Target, the DUF3791 domain-containing protein from Bacteroidales: MNFEQLCFTTFCVGSLADALKMSAGKVYGMLRSSGILTEYLLPGYEVLHTFSKEYIVDDLISYMKEKGVLE

Starting antibody Fv, with VH and VL each numbered sequentially: VH: QVQLVQSGAEVKKPGASVKVSCKASGYIFLAFLINWVRQATGQGLEWMGWIRPFVGSTGYAQKFQGRVTMTRNTSISTAYMELSSLRSEDTAVYYCARAQKTLGQSYLDYWGQGTTVTVSS VL: QSVLTQPPSVSAAPGQKVTISCSGSSSNIGSYGVSWYQQLPGTAPKLLIYDNNKRPSGIPDRFSGSKSGTSATLGITGLQTGDEADYYCGTRDRSSVNGQVFGGGTKLTVL

Backbone model:
């Protein structure tokens, strides 16, 4: 994980934590355990970092529900 | 300019399968869900499912579960919808559409031109 | 039966105003933003309104949308013969991840 990917991950985790009213640690754990972090967010950095905050937050919430880590 | 171009009309017999393609251009294909929606003559819009192109994951409407398969080829920015065990009730125009999102809505901002599938004996 | 209920048809004279209603439930319109689609005869649907009341670039301001509770309304003023089309409301449903639900459609006739 390079510096840009780390910054983007931190941004996404913080944005999700705010939207879901959860701790950043819990959100990070959910993204890692679901595989979203390693299969989507990190390898997709070049594409995903170009999206608005609103879009990426909704997209990640949707994907978390698909994976069953969020109701 | 965002554009979704679909494959041509198909005529099929009952029991056959059909595969419709949807080629995207003018945007980052991997970044947006592609939805499939059909419309029988004189009828309303019926949502069939979506595909997440980056990872290839899908979600299907319950009615089509077990008969529909949505796939994509990322190298040519093309989504596919295959419907099997066709019946006359499957005669419809099939649309692909790009899903745009906000926090609290998902809506279909660009649509393909449609592909007419006719199922007749 | 459609998840969202629309009147099957409406009509008005050129230059007049018409409204098209879309009735849903707390699991769809009550929870999520509403979009409207225009389908001119023989063509694909086209996004007209999103997020209840927002217009994409290129949609004239005589098209408007609103939402109240579990219902939404599309308003069209200054009717033109070119507005004759089918109009569909759409939204998400809480029970279907990324899924779309549509109204049954409303045929607008400009007399």
């Amino acid at each position: 994980m390079n510096f840009e990917q780390l910054c983007f991950t931190t941004f996404c985790v913080g944005s999700l934590a705010d939207a879901l009213k959860m701790s950043a640690g819990k959100v990070y754990g959910m993204l890692r355990s679901s595989g979203i972090l390693t299969e989507y967010l990190l390898p997709g950095y070049e594409v995903l970092h170009t999206f608005s905050k609103e879009y990426i937050v909704d997209d990640l919430i949707s994907y978390m529900k698909e994976k069953g880590v969020l109701e | 300019q965002v554009q979704l171009v679909q494959s041509g009309a198909e005529v099929k017999k009952p029991g056959a399968s059909v595969k419709v393609s949807c080629k995207a251009s003018g945007y980052i294909f991997l970044a947006f869900l592609i939805n499939w929606v059909r419309q029988a003559t004189g009828q309303g819009l019926e949502w069939m499912g979506w595909i997440r192109p980056f990872v290839g994951s899908t979600g299907y409407a319950q009615k089509f579960q077990g008969r529909v398969t949505m796939t994509r080829n990322t190298s040519i920015s093309t989504a596919y919808m295959e419907l099997s065990s066709l019946r006359s009730e499957d005669t419809a125009v099939y649309y692909c559409a790009r899903a745009q999102k906000t926090l609290g809505q998902s809506y279909l901002d660009y649509w393909g031109q449609g592909t007419t599938v006719t199922v007749s004996s | 039966q459609s998840v969202l209920t629309q009147p099957p048809s409406v009509s008005a004279a050129p230059g007049q105003k018409v409204t098209i209603s879309c009735s849903g439930s707390s699991s769809n319109i009550g929870s999520y933003g509403v979009s409207w689609y225009q389908q001119l005869p023989g063509t694909a649907p086209k996004l007209l309104i999103y997020d209840n009341n927002k217009r994409p670039s290129g949609i004239p301001d005589r098209f408007s949308g609103s939402k109240s509770g579990t219902s939404a309304t599309l308003g069209i003023t200054g009717l033109q013969t070119g507005d004759e089309a089918d109009y569909y409301c759409g939204t998400r449903d809480r029970s279907s991840v990324n899924g779309q639900v549509f109204g049954g459609g409303t045929k607008l006739t400009v007399l």

All structures here are computed, and the effect of each replacement is inferred from those predictions rather than measured.

## Candidate 1: VH F54A

The VH F54A variant is predicted to bind far less tightly than the starting design, which remains the baseline. In CDR-H2, Phe54 rests against the target's helical Tyr40, Pro43 and Gly44. Alanine yields no reliable pose, probably because a methyl group cannot cover the surface that the ring does.

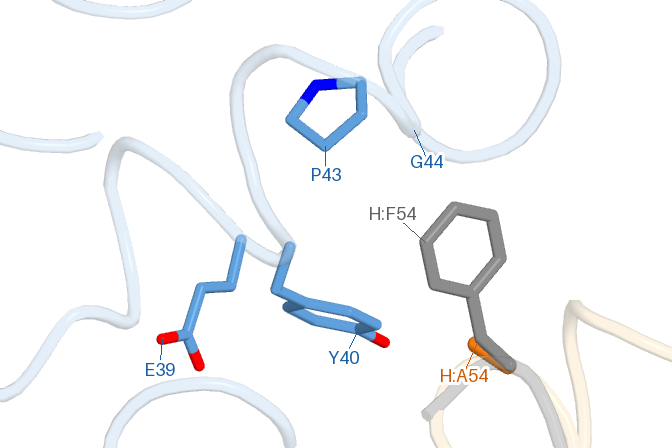
VH F54A overlaid on the baseline pose, with the old side chain gray, the new one orange, and target Glu39, Tyr40, Pro43 and Gly44 blue. Only one of the repeated predictions is pictured each time, with dashes for its possible hydrogen bonds; the discussion ignores those that don't recur across predictions.

## Candidate 2: VH R52L

For VH R52L, predicted binding is much lower. Arg52 of CDR-H2 forms salt bridges with target Asp59 and Glu66 and lies against target Tyr63. With leucine the complex cannot be placed with confidence, plausibly because both acids lose a positive partner.

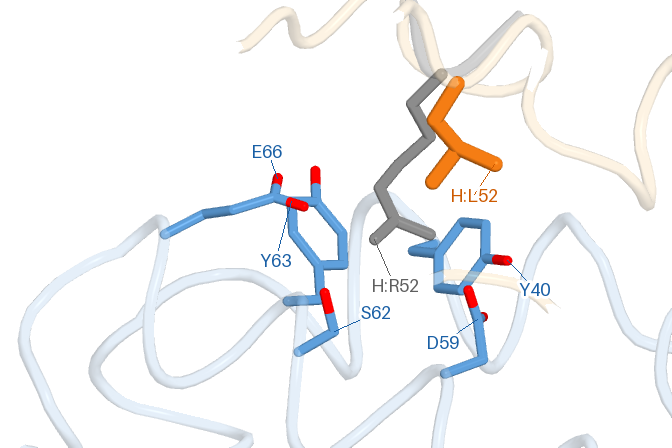
VH R52L overlaid on the baseline pose, with target Tyr40, Asp59, Ser62, Tyr63 and Glu66.

## Candidate 3: VH Q100D

If the binder undergoes VH Q100D, the complex is expected to form far less readily. Gln100 in CDR-H3 leans on target Tyr55, whereas the aspartate variant has no dependable pose. Aspartate is shorter and brings negative charge toward an already acidic helix, and either could hurt.

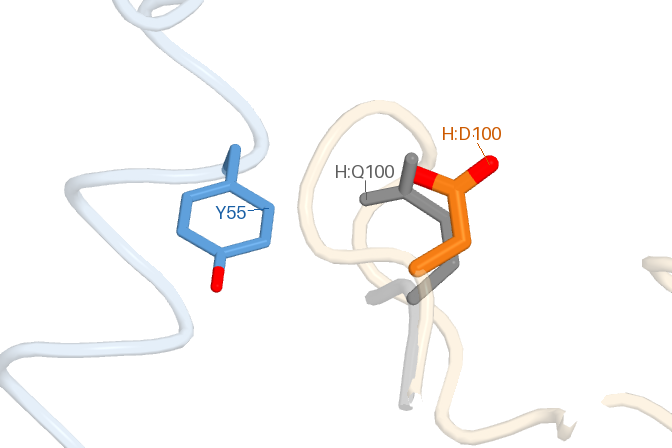
VH Q100D overlaid on the baseline pose, beside target Tyr55.

## Candidate 4: VH Q100H

As a result of VH Q100H, predicted affinity is lost. The pose is uncertain, so it is unknown whether histidine keeps glutamine's contact with target Tyr55. The loss is smaller than with aspartate, suggesting that a mostly neutral ring avoids a charge penalty but still fits worse than the flexible amide.

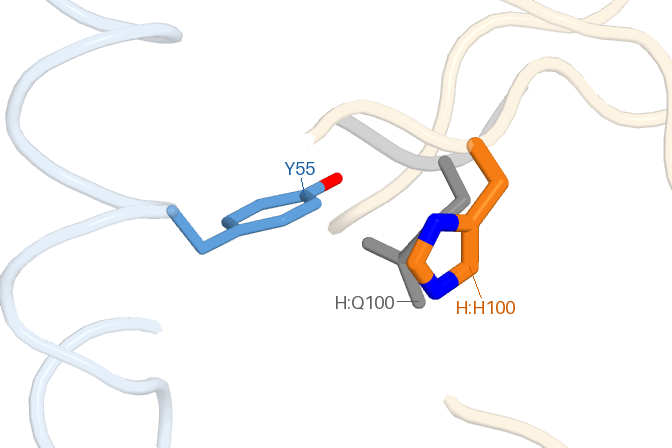
VH Q100H beside target Tyr55.

## Candidate 5: VH S57K

Introducing VH S57K sharply lowers modelled binding. Ser57 in CDR-H2 only grazes target Tyr63 and Glu66, and no convincing complex emerges with lysine. Although lysine could in principle pair with that glutamate, it may be too long for the space or be repelled by VH Arg52.

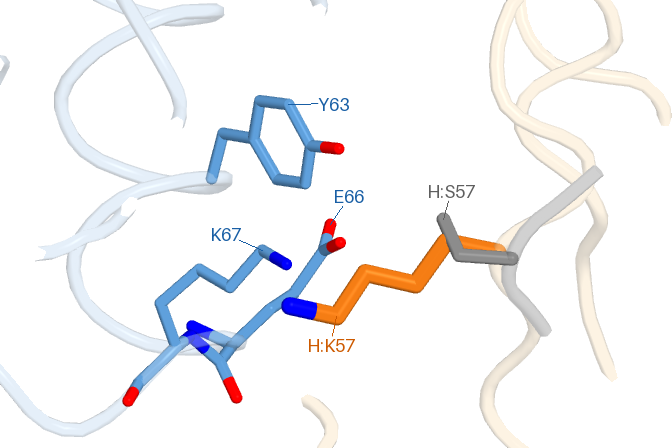
VH S57K overlaid on the baseline pose, with target Tyr63, Glu66 and Lys67.

## Candidate 6: VH V55K + G104N

VH V55K + G104N is expected to lower affinity greatly. Val55 in CDR-H2 sits against target Tyr40, and Gly104 in CDR-H3 brushes target Asp58. The variant lacks a trustworthy pose. Charging a hydrophobic contact could be responsible, as could losing glycine's flexibility, and the two effects cannot be separated.

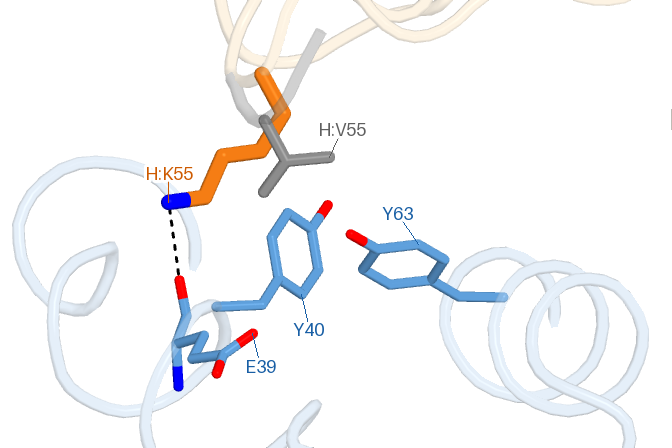
VH V55K with target Glu39, Tyr40 and Tyr63.

## Candidate 7: VH T102S

The VH T102S variant is predicted to bind about as tightly as the baseline and is not carried forward. Thr102 in CDR-H3 skims target Glu54 and Asp58, while serine skims only Asp58. The salt bridge from VL Arg92 to target Asp58 also disappears, so neither that bridge nor threonine's methyl seems essential here.

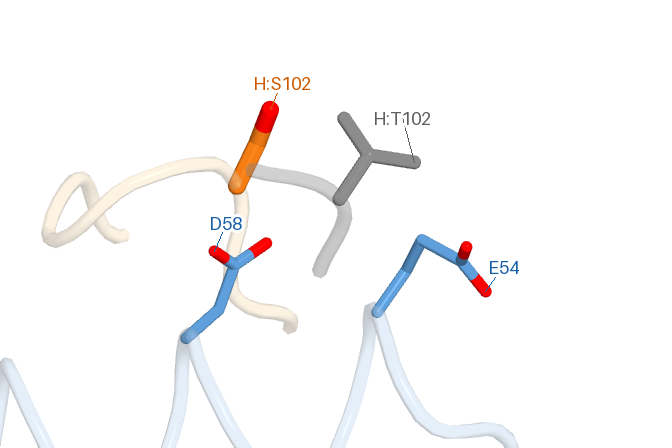
VH T102S with target Glu54 and Asp58.

## Candidate 8: VH A31G + F54Y

For VH A31G + F54Y, predicted binding is higher, and both replacements enter the baseline. In CDR-H1, Gly31 gives up alanine's contact with target Phe51 but keeps the backbone hydrogen bond to target Tyr55. VH Tyr54 still lies against target Tyr40 and Gly44, and now hydrogen-bonds to the target backbone at Pro43 and Gly44.

Tyrosine seems to suit a patch offering both a flat surface and accessible backbone, while glycine may let the neighbouring loop settle. This comparison alone cannot divide the credit.

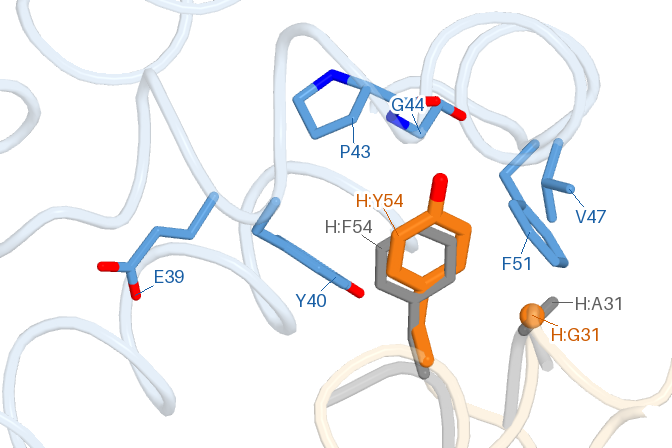
VH A31G + F54Y with target Glu39, Tyr40, Pro43, Gly44, Val47 and Phe51.

## Candidate 9: VH Y54F + VL R94S

With VH Y54F + VL R94S, the complex is expected to form less readily. VH Phe54 covers target Tyr40, Pro43 and Gly44 but cannot make tyrosine's hydrogen bonds. Position 94 in CDR-L3 has no consistent target contact as either arginine or serine. The missing hydroxyl is therefore the likelier cause, though an indirect VL effect remains possible.

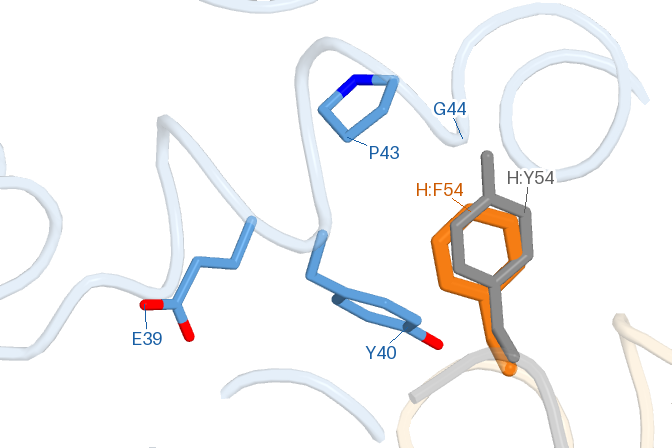
VH Y54F with target Glu39, Tyr40, Pro43 and Gly44.

## Candidate 10: VH K101Y

As a result of VH K101Y, much predicted affinity is lost. Lys101 in CDR-H3 runs along target Tyr55, Asp58 and Asp59, forming a salt bridge with Asp58. Tyrosine leaves the pose unresolved, probably because a bulky neutral ring is a poor substitute for a flexible cation beside two acids.

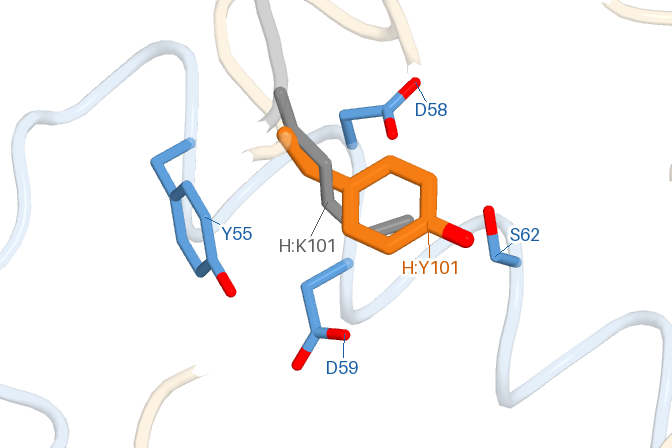
VH K101Y overlaid on the baseline pose, with target Tyr55, Asp58, Asp59 and Ser62.

## Candidate 11: VH F32R + Y54F

Introducing VH F32R + Y54F lowers computed binding steeply. In the baseline, Phe32 of CDR-H1 nestles against target Phe51 and Tyr55, and VH Tyr54 bonds to the target backbone. The variant has no reliable pose. Y54F accompanies a smaller loss in candidate 9, which suggests that a charge in the aromatic cluster adds damage, although F32R is not tested alone.

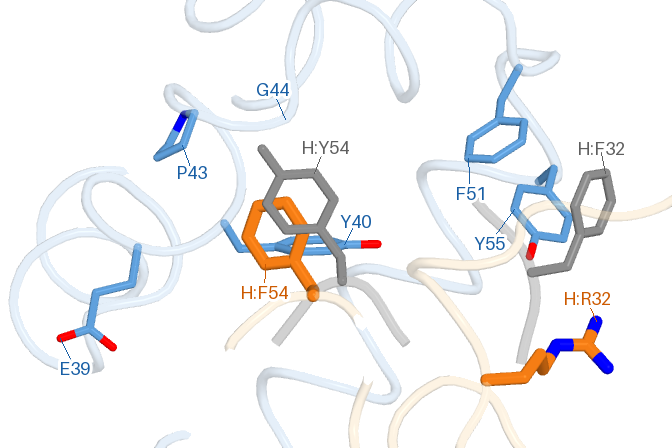
VH F32R + Y54F with target Glu39, Tyr40, Pro43, Gly44, Phe51 and Tyr55.

## Candidate 12: VH V55I + T102P

VH V55I + T102P is expected to reduce affinity severely. VH Val55 contacts target Tyr40, VH Thr102 lightly meets target Glu54 and Asp58, and the variant's placement is uncertain. Since serine is tolerated at 102, proline may be distorting the CDR-H3 backbone, but crowding by the larger isoleucine cannot be excluded.

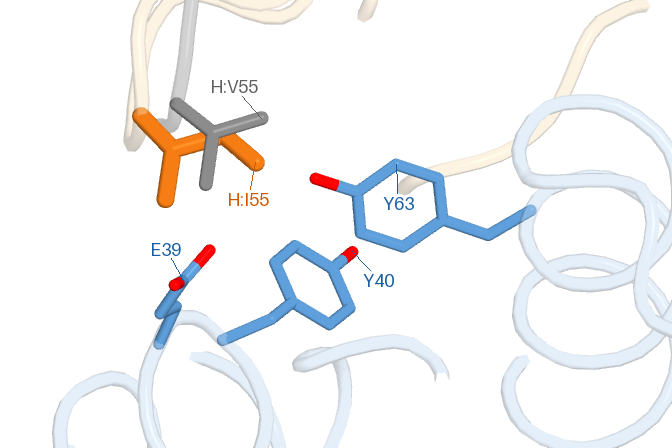
VH V55I with target Glu39, Tyr40 and Tyr63.

## Candidate 13: VH R52A

The VH R52A variant is predicted to bind far less tightly than the baseline. Alanine can reproduce neither arginine's salt bridges to target Asp59 and Glu66 nor its reach along target Tyr63, and no credible pose results. Leucine fares similarly, so this site appears to need arginine's charge and length.

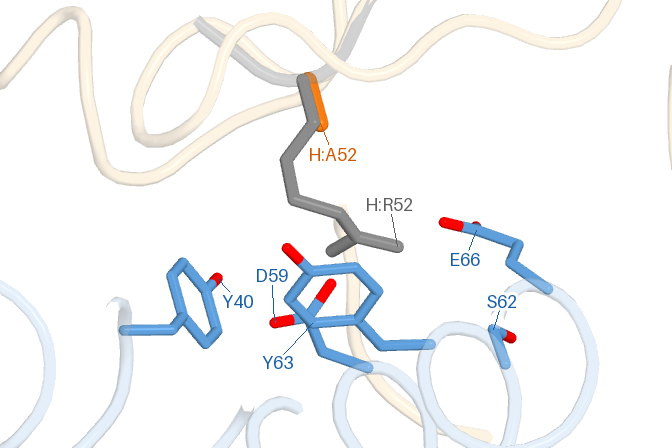
VH R52A overlaid on the baseline pose, with target Tyr40, Asp59, Ser62, Tyr63 and Glu66.

## Candidate 14: VH G31A

For VH G31A, modelled binding is far lower. Gly31 hydrogen-bonds through its backbone to target Tyr55, and restoring alanine leaves the complex poorly defined. This isolates glycine as important alongside VH Tyr54, even though the starting design accommodates alanine alongside Phe54. The contacts do not explain why; perhaps tyrosine seats the binder in a way that leaves no room for the methyl.

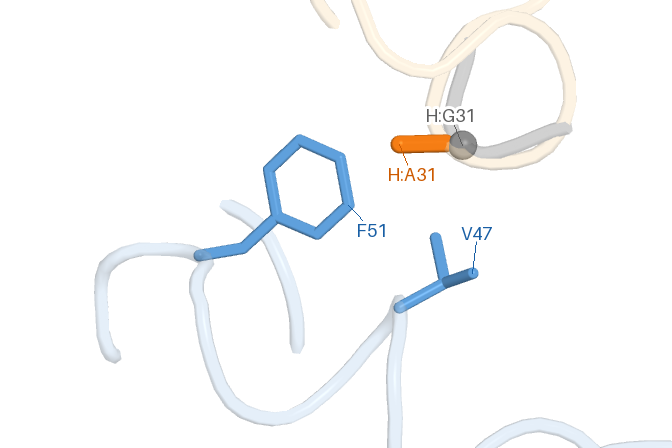
VH G31A overlaid on the baseline pose, with target Val47 and Phe51.

## Candidate 15: VH A99L

If the binder undergoes VH A99L, the complex is predicted to form far more readily, and this becomes the baseline. Position 99 in CDR-H3 only grazes target Tyr55 with either side chain. Elsewhere, VH Ser57 gains a hydrogen bond to target Glu66, and VH Lys101 loses its salt bridge with target Asp58. Leucine's own target contact does not account for the gain; it may fill space at the base of the loop and steady it.

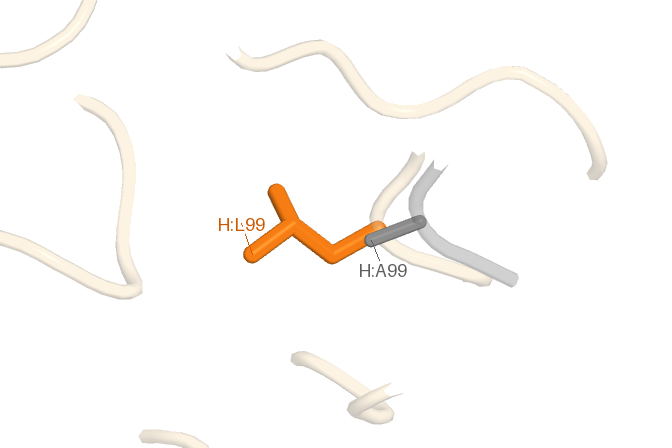
VH A99L, with no target residue near enough to be drawn.

## Candidate 16: VH Q105K

As a result of VH Q105K, predicted affinity falls, and the baseline stands. Gln105 in CDR-H3 brushes target Asp58, whereas lysine makes no lasting contact. VH Gln100 and Lys101 both lose their packing against target Tyr55, and VL Arg92 comes close to the like-charged target Lys65. VH Ile28 moves from target Val47 to Phe51, and VH Leu103 gains a backbone hydrogen bond to target Asp58. The interface appears to shift, with the new contacts failing to repay the losses.

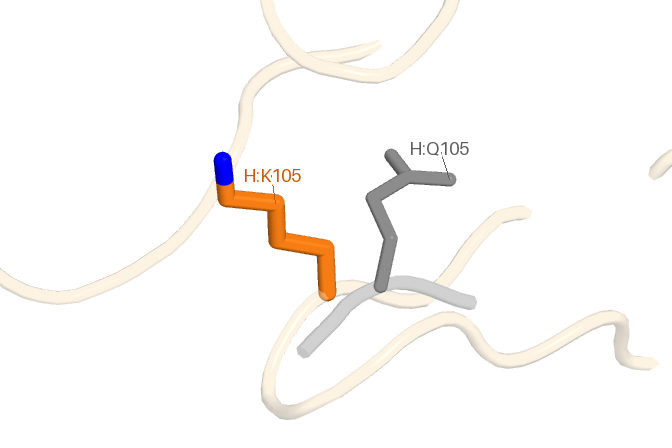
VH Q105K, with no target residue near enough to be drawn.

## The resulting design

The best design carries VH A31G + F54Y + A99L and is predicted to bind far more tightly than the start: VH: QVQLVQSGAEVKKPGASVKVSCKASGYIFLGFLINWVRQATGQGLEWMGWIRPYVGSTGYAQKFQGRVTMTRNTSISTAYMELSSLRSEDTAVYYCARLQKTLGQSYLDYWGQGTTVTVSS VL: QSVLTQPPSVSAAPGQKVTISCSGSSSNIGSYGVSWYQQLPGTAPKLLIYDNNKRPSGIPDRFSGSKSGTSATLGITGLQTGDEADYYCGTRDRSSVNGQVFGGGTKLTVL

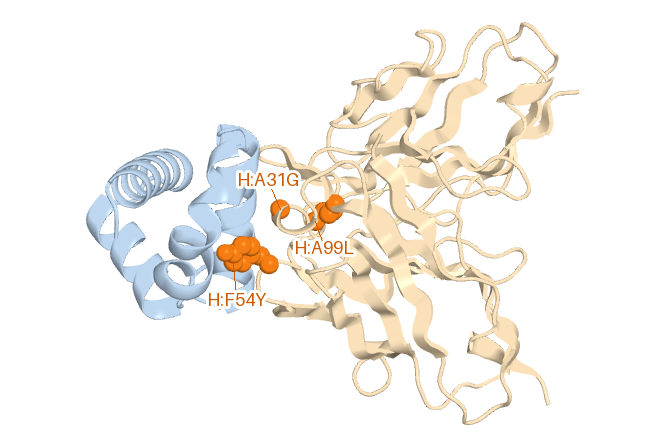
The whole final complex, with the target pale blue, the binder pale orange and the side chains changed by VH A31G + F54Y + A99L as orange spheres.

## What the target wants

The predictions favor aromatic side chains at two patches. VH Tyr54 covers target Tyr40 and Gly44 and hydrogen-bonds to the backbone there, and is best kept together with VH Gly31. VH Phe32 meets target Phe51 and Tyr55, with the neutral VH Gln100 also against Tyr55.

Along the acidic helix, they favor long cations at specific sites: VH Arg52 pairing with target Asp59 and Glu66, and VH Lys101 beside target Asp58 and Asp59. The polar VH Ser57 and VL Asn98 add hydrogen bonds to target Glu66. Just behind the interface, leucine is preferred to alanine at VH 99.

They disfavor removing the ring at VH 54, removing the charge at VH 52 or 101, and placing aspartate or histidine at VH 100. Despite the target's acidity, extra lysines at VH 57 and 105 lower predicted binding. Positive charge at VH 32 or 55 and proline at VH 102 also look risky, though that evidence comes only from paired replacements.